# Nanobody mutations against elongation factor 1-beta

Target, elongation factor 1-beta: MGITLIKIKLMPASPDANIEEIKRKAKEIIEANKGKSVSFEEQPIAFGLKAVIAGFEQNEDDGKLEPIEEGLRKIENVSSAEVTDMRRAFG

Starting nanobody binder, numbered sequentially along its chain: EVQVVESGGGLVQPGGSLRLSCAASGFTFTEVIIMTAWYRQAPGNQHERVAIIRDYGPTWYRDSVKGRFTISRDNAKNTGYLQMNSLKSEDTAVYYCATALEDRGPYPSFEVYWGQGTQVTVSS

A model of the two together, with the target as the first chain:
Amino acid sequence: MGITLIKIKLMPASPDANIEEIKRKAKEIIEANKGKSVSFEEQPIAFGLKAVIAGFEQNEDDGKLEPIEEGLRKIENVSSAEVTDMRRAFG
Amino acid sequence: EVQVVESGGGLVQPGGSLRLSCAASGFTFTEVIIMTAWYRQAPGNQHERVAIIRDYGPTWYRDSVKGRFTISRDNAKNTGYLQMNSLKSEDTAVYYCATALEDRGPYPSFEVYWGQGTQVTVSS
């Protein structure tokens, strides 16, 4: 069956936020909600703020993003979490 | 040409208030202000970040100014503000406005533009 490729952009609440801790907690939340192949990319913006882009795969049968988005928004020092890319894998 | 100009600095007694302004101009129609920040530098010290405001409203403050300073923006005037209340001698510094612009044209980019600074002196 199909697999969905998702990217979620996490914005830290502070330029002093521990980015690696945010990544660690994000991975736990994504995997607990059946996300797989979790990867991270940092996107510098300005003033010491960096976006954290979480990429992962999710099976279409498992395919609710809302628990992931809500969990990510609850991470300490995360001010927002928004889906920025969602594609089906074919092939 | 993008210009960022601060104003509103001055001499004030401890416990007093000042409002700094940061006017941005000269950007093209594809450029959007996405963040405004205030930094300060006292003699002999490194620059320190004081406050940030993002284009959708979230703010950040250095712990030493939290509760006393308020950053805001008037998007119609392309102007940011730093309201400084309950000023202390430790707040004495040159204050710099920094404005981050995103160019949403064919070659997306981010650029930060700095003003020349405005002096704030808190002294009895």

Every structure and binding outcome here is a computational prediction rather than a measurement.

## Round 1: Ala37 to Phe

Would binder Ala37 to Phe be expected to give weaker binding than the baseline, the best design so far?

Result: Yes, far weaker binding is predicted. Ala37, in CDR1, sits against target Phe47, and the variant yields no reliable bound structure. There is probably too little room for a second ring. The starting design remains the baseline.

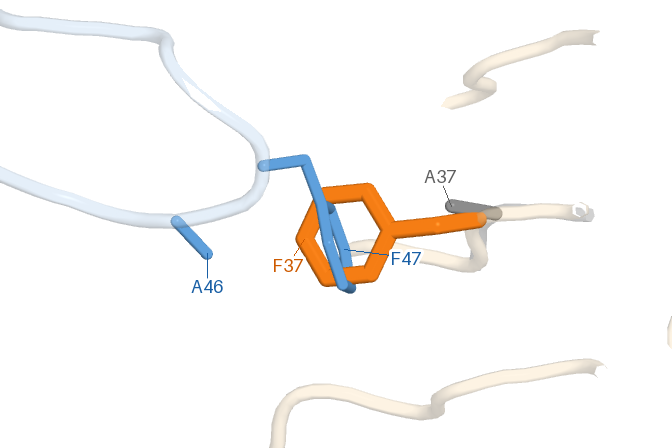
Ala37 to Phe, overlaid on the baseline pose, with the old side chain gray, the new one orange, and target Ala46 and Phe47 blue. Here and below, any dashes link polar atoms that lie close in one sampled model; some don't hold up in repeat predictions, and the text doesn't count them.

## Round 2: Met35 to Val

What is the predicted binding outcome of Met35 to Val?

Result: A reduction, so Met35 stays. This CDR1 methionine spans target Ile45, Ala46, Phe47 and Leu49, whereas valine reaches only the last two. Binder Ile52 also loses touch with target Phe47. A short, branched side chain seems unable to cover this hydrophobic stretch.

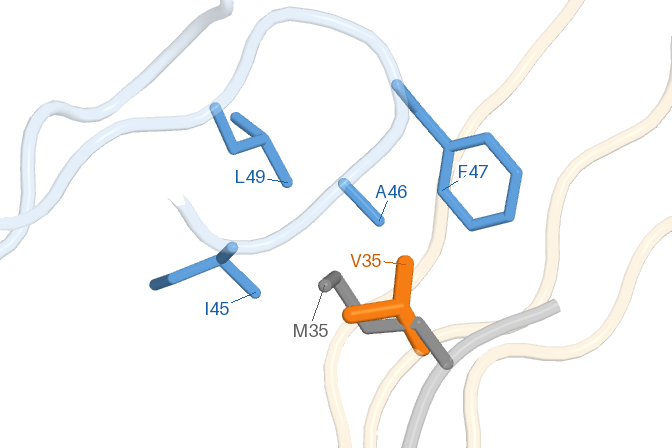
Met35 to Val beside target Ile45, Ala46, Phe47 and Leu49.

## Round 3: Arg54 to Gln

Relative to the baseline, would Arg54 to Gln be expected to raise or lower binding?

Result: Raise it, most likely, and Gln54 enters the baseline. Both residues hydrogen-bond from CDR2 to the target's Ser79 and Pro12 backbone. Glutamine also bonds to the target's Ala13 backbone and touches its Leu49, while binder Pro58 settles against target Ala13 and Ser79. A smaller, neutral side chain may let the loop sit closer.

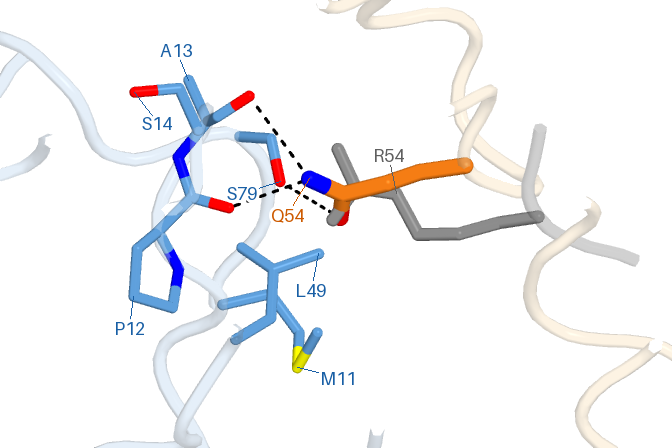
Arg54 to Gln among target Pro12, Ala13, Leu49 and Ser79.

## Round 4: Ala98 to Leu

How does Ala98 to Leu alter the way the binder recognises the target?

Result: Predicted recognition worsens, and Ala98 is retained. The CDR3 alanine touches target Phe47. Leucine keeps that contact and adds target Ala46, and binder Arg49 now leans on Phe47 too. These gains do not explain the decline, though crowding is possible.

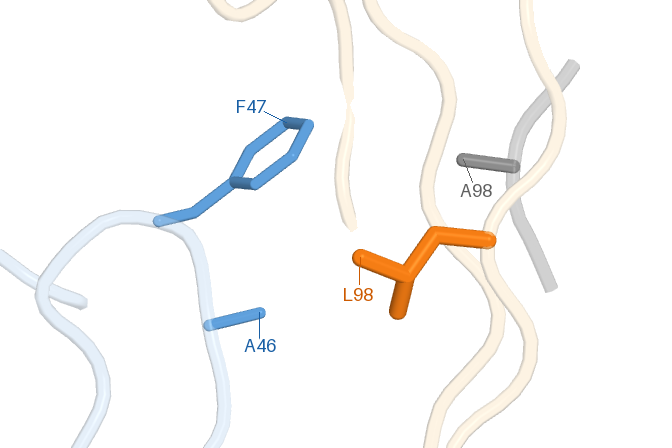
Ala98 to Leu next to target Ala46 and Phe47.

## Round 5: Met35 to Lys and Val112 to Trp

Would poorer binding be expected with Met35 to Lys plus Val112 to Trp?

Result: Yes, much poorer binding is predicted, and the baseline stands. Both original residues contact target Phe47, and the variant cannot be placed on the target with confidence. A charge on a hydrophobic surface, an oversized ring, or both could be responsible.

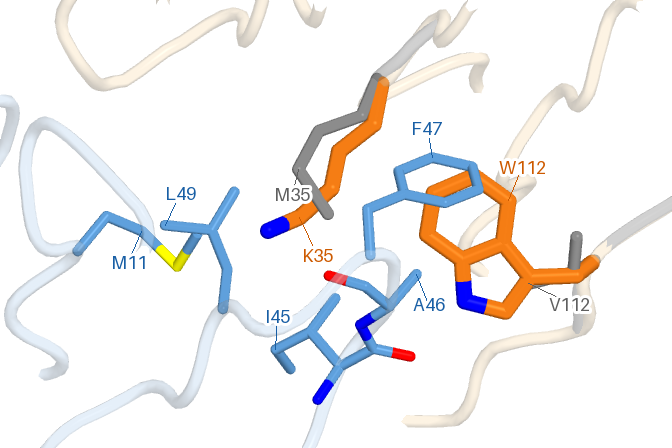
Met35 to Lys and Val112 to Trp, overlaid on the baseline pose, near target Ile45, Ala46, Phe47 and Leu49.

## Round 6: Pro58 to Val and Val112 to Thr

What is the computed effect on binding of Pro58 to Val with Val112 to Thr?

Result: An improvement, and both mutations carry forward. Position 58 still rests on target Ala13 and Ser79, and position 112 on target Phe47, while binder Gln54 loses its bond to the Ala13 backbone. The contacts offer no clear reason for the gain, and neither mutation can be credited alone.

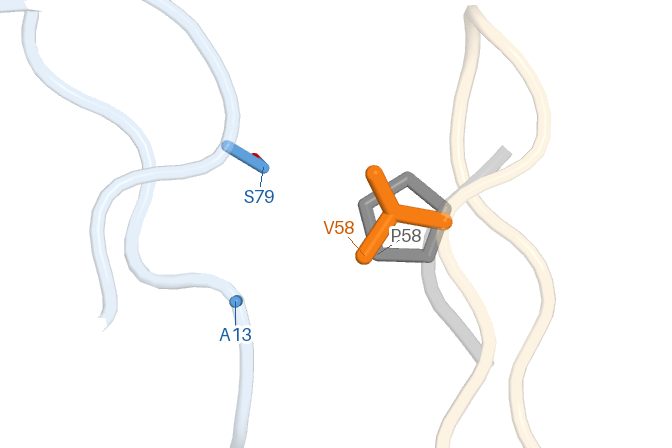
Pro58 to Val beside target Ala13 and Ser79.

## Round 7: Ile52 to Phe and Glu102 to Asp

Would Ile52 to Phe together with Glu102 to Asp be expected to raise or lower binding?

Result: Lower it, most likely, so neither is kept. Phe52 touches target Pro15, Phe47 and Leu49, as isoleucine does, and position 102 has no lasting contact either way. However, binder Met35 loses target Ile45 and Ala46, and binder Trp60 loses a hydrogen bond to target Asp16. The larger ring may disturb the surrounding fit, although its effect is not isolated.

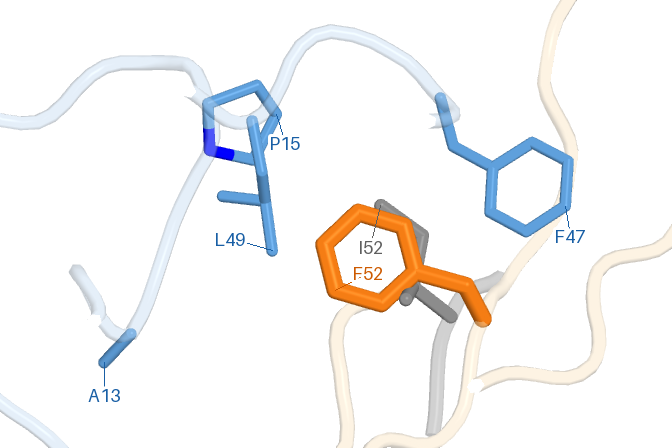
Ile52 to Phe among target Pro15, Phe47 and Leu49.

## Round 8: Gln54 to Thr

How does Gln54 to Thr affect recognition of the target?

Result: Modelled recognition is about the same, and Gln54 stays. Threonine gives up the hydrogen bonds to target Pro12 and Ser79 and only grazes target Leu49. Binder Tyr56 trades its bond to target Glu82 for contact with the target's Met11 and a bond to its Pro12 backbone. That may offset both these losses and reduced packing by binder Met35 and Val58.

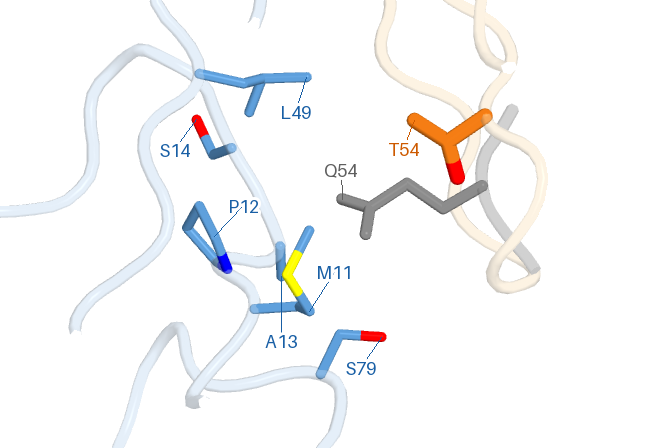
Gln54 to Thr near target Met11, Pro12, Leu49 and Ser79.

## Round 9: Trp60 to Lys and Phe110 to Leu

Would a variant with Trp60 to Lys and Phe110 to Leu be expected to bind less well than the baseline?

Result: Yes, far weaker binding is predicted, and both are dropped. Lys60 forms a salt bridge with target Asp16 but lacks tryptophan's contact with target Pro15. Leu110 keeps target Ile45 and loses target Gln43. The new charge pair apparently cannot replace the lost aromatic packing, though each mutation's share is unknown.

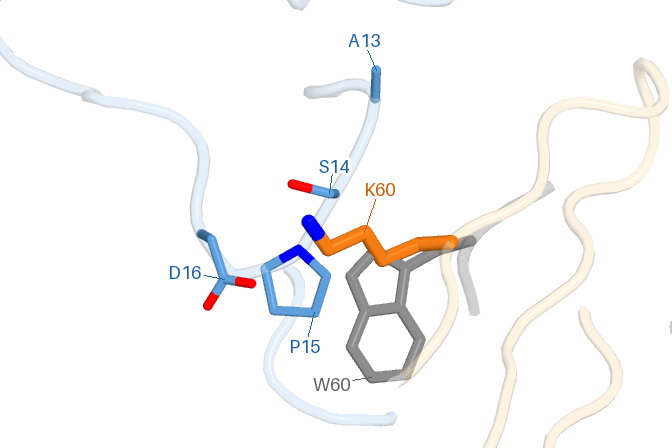
Trp60 to Lys alongside target Ser14, Pro15 and Asp16.

## Round 10: Tyr56 to Asn

What binding outcome is predicted for Tyr56 to Asn?

Result: An improvement, so Asn56 joins the baseline. Tyrosine hydrogen-bonds to target Glu82, whereas asparagine bonds to the backbone of target Ser79. A short amide holding the main chain may anchor CDR2 more firmly than a long reach to a mobile side chain.

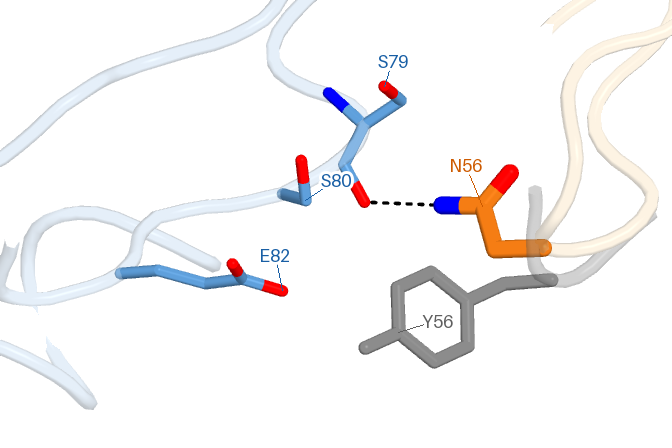
Tyr56 to Asn near target Ser79, Ser80 and Glu82.

## Round 11: Ala37 to Tyr and Ala100 to Ile

Should Ala37 to Tyr with Ala100 to Ile raise or lower predicted binding?

Result: Lower it, by a wide margin, and both alanines remain. Tyr37 adds contact with the target's Ala46 and a bond to its Phe47 backbone, while position 100 shifts from Phe47 to target Ile45 and Ala46. Binder Met35 and Ile52 also lose Phe47. Despite new polar contacts elsewhere, the combined bulk appears to disrupt the pocket around that ring.

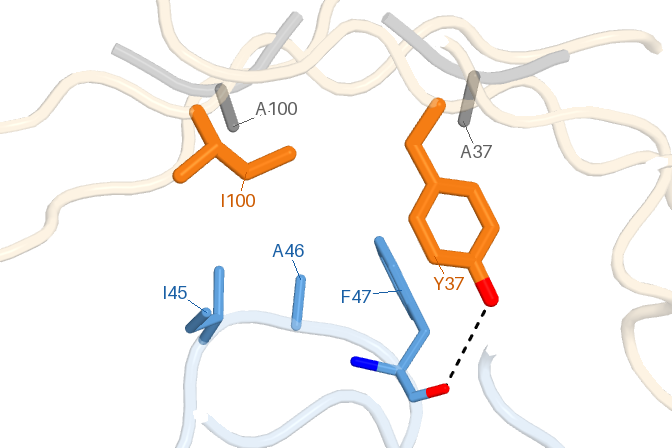
Ala37 to Tyr and Ala100 to Ile beside target Ile45, Ala46 and Phe47.

## Round 12: Ala100 to Leu

How does Ala100 to Leu change the binder's recognition of the target?

Result: Predicted recognition is essentially unchanged, and the baseline keeps Ala100. Leucine retains target Phe47 and adds target Ala46, while binder Met35 loses target Ile45 and Ala46 and binder Phe110 loses target Gln43. Gains and losses may cancel, suggesting more room here than at position 98.

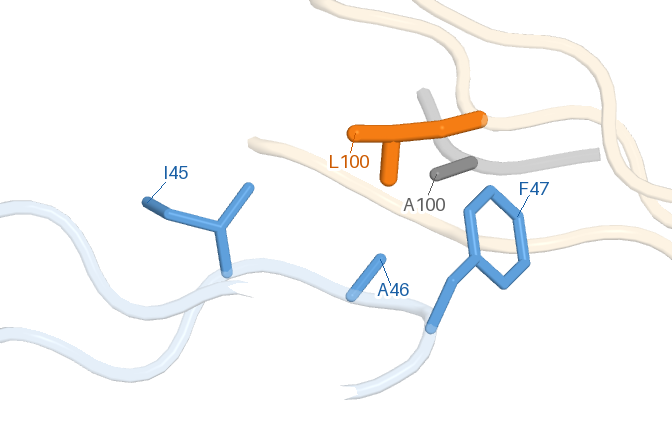
Ala100 to Leu next to target Ile45, Ala46 and Phe47.

## Round 13: Val58 to Leu

Would the Val58 to Leu variant be expected to bind less well than the baseline?

Result: Yes, weaker binding is predicted, so Val58 stays. Both side chains lie against target Ala13 and Ser79, leaving the difference unexplained by contacts. Valine's compact shape may simply fit better.

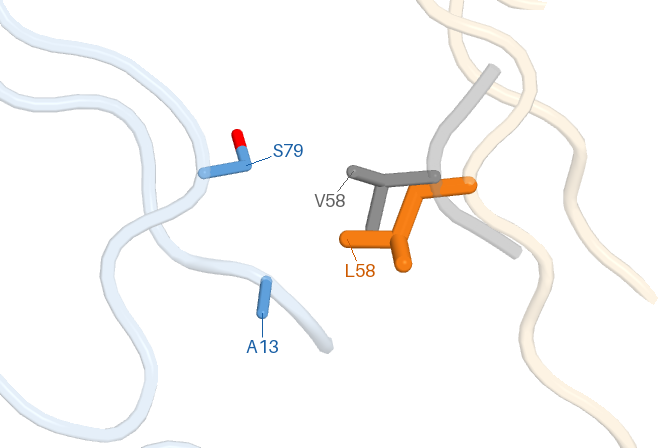
Val58 to Leu beside target Ala13 and Ser79.

## Round 14: Met35 to Gln and Trp60 to Arg

What is the modelled binding outcome of Met35 to Gln plus Trp60 to Arg?

Result: A large reduction, and the baseline holds. No dependable complex emerges. In the baseline, Met35 covers the hydrophobic stretch around target Phe47, and Trp60 lies over target Ser14 and Pro15. Polar replacements plausibly weaken both patches, but their effects cannot be separated.

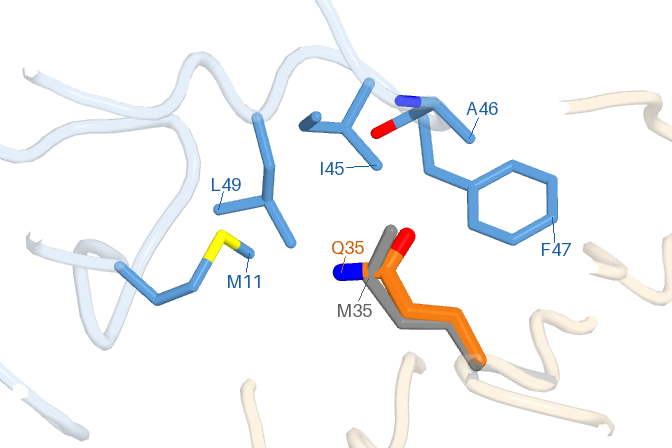
Met35 to Gln, overlaid on the baseline pose, near target Ile45, Ala46, Phe47 and Leu49.

## Round 15: Phe110 to Glu

Relative to the baseline, would Phe110 to Glu be expected to raise or lower binding?

Result: Neither; it would likely leave predicted binding unchanged, and Phe110 is kept. The ring rests on target Gln43 and Ile45. Glutamate still touches Ile45, hydrogen-bonds to Gln43 and, along with binder Glu102, forms a salt bridge to target Lys9. Polar contacts seem able to stand in for aromatic packing here.

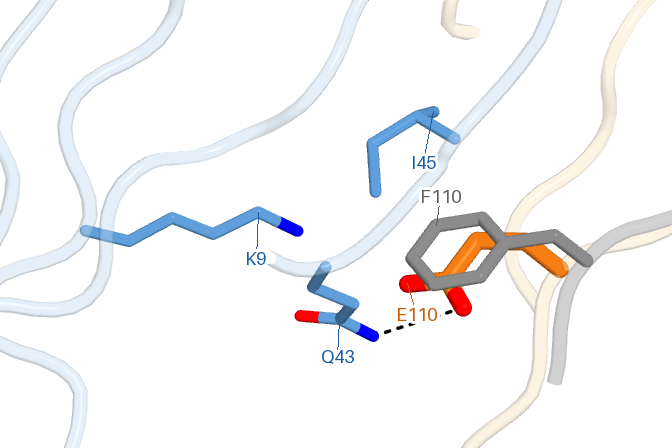
Phe110 to Glu among target Lys9, Gln43 and Ile45.

## Round 16: Glu102 to Ser

How does Glu102 to Ser alter recognition?

Result: Computed recognition stays about level, and the baseline is unaltered. Neither side chain makes a persistent contact with the target, so this CDR3 position probably contributes little.

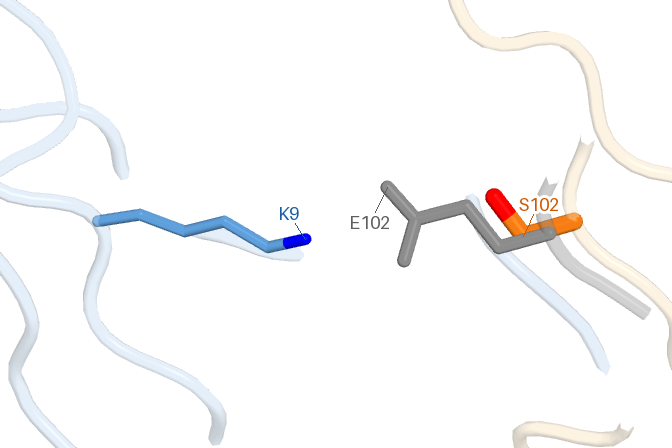
Glu102 to Ser, shown with target Lys9.

## Round 17: Val58 to Leu and Thr59 to Met

Would weaker binding be expected from Val58 to Leu combined with Thr59 to Met?

Result: Yes, much weaker binding is predicted, and neither is adopted. Leu58 keeps target Ala13 but loses target Ser79, and Met59 lacks threonine's faint contact with Ala13. Binder Phe110 also loses target Gln43. Since Leu58 alone costs less in round 13, Met59 probably adds to the damage, perhaps by reshaping CDR2.

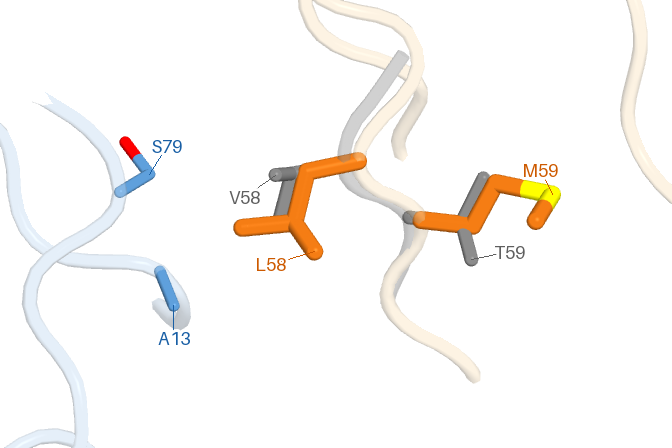
Val58 to Leu and Thr59 to Met near target Ala13 and Ser79.

## The best design

The best design is the baseline set in round 10, carrying Arg54 to Gln, Tyr56 to Asn, Pro58 to Val and Val112 to Thr. It is predicted to bind far better than the starting nanobody, with a confidently modelled interface.

Its sequence: EVQVVESGGGLVQPGGSLRLSCAASGFTFTEVIIMTAWYRQAPGNQHERVAIIQDNGVTWYRDSVKGRFTISRDNAKNTGYLQMNSLKSEDTAVYYCATALEDRGPYPSFETYWGQGTQVTVSS

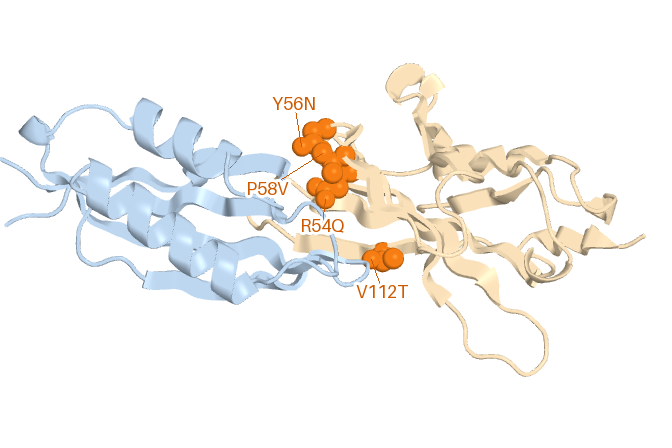
The whole final complex, with the target pale blue, the binder pale orange and side chains that differ from the start as orange spheres.

## What this target wants from a binder

The predictions favor a snug pocket around target Phe47, formed by binder Met35, Ala37, Tyr39, Ile52, Ala98, Ala100 and Thr112, with binder Arg49 bonding to the Phe47 backbone. They prefer a long, nonpolar side chain at binder position 35 and small ones at 37 and 98, while 100 tolerates leucine.

In CDR2, they favor neutral polar residues at 54 and 56, where glutamine and asparagine bond to the target's backbone at Pro12 and Ser79. The preferred design also has a compact valine at 58 and keeps Trp60 over target Ser14 and Pro15. Binder position 110 accepts phenylalanine or glutamate, and 102 glutamate or serine.

The predictions argue against a ring at 37, leucine at 58 or 98, and valine at 35. On the less certain evidence of paired mutations, they also discourage polar residues at 35, positive charges at 60, and extra bulk at 52, 59 or 112. Around target Phe47, they favor preserving the fit over adding contacts.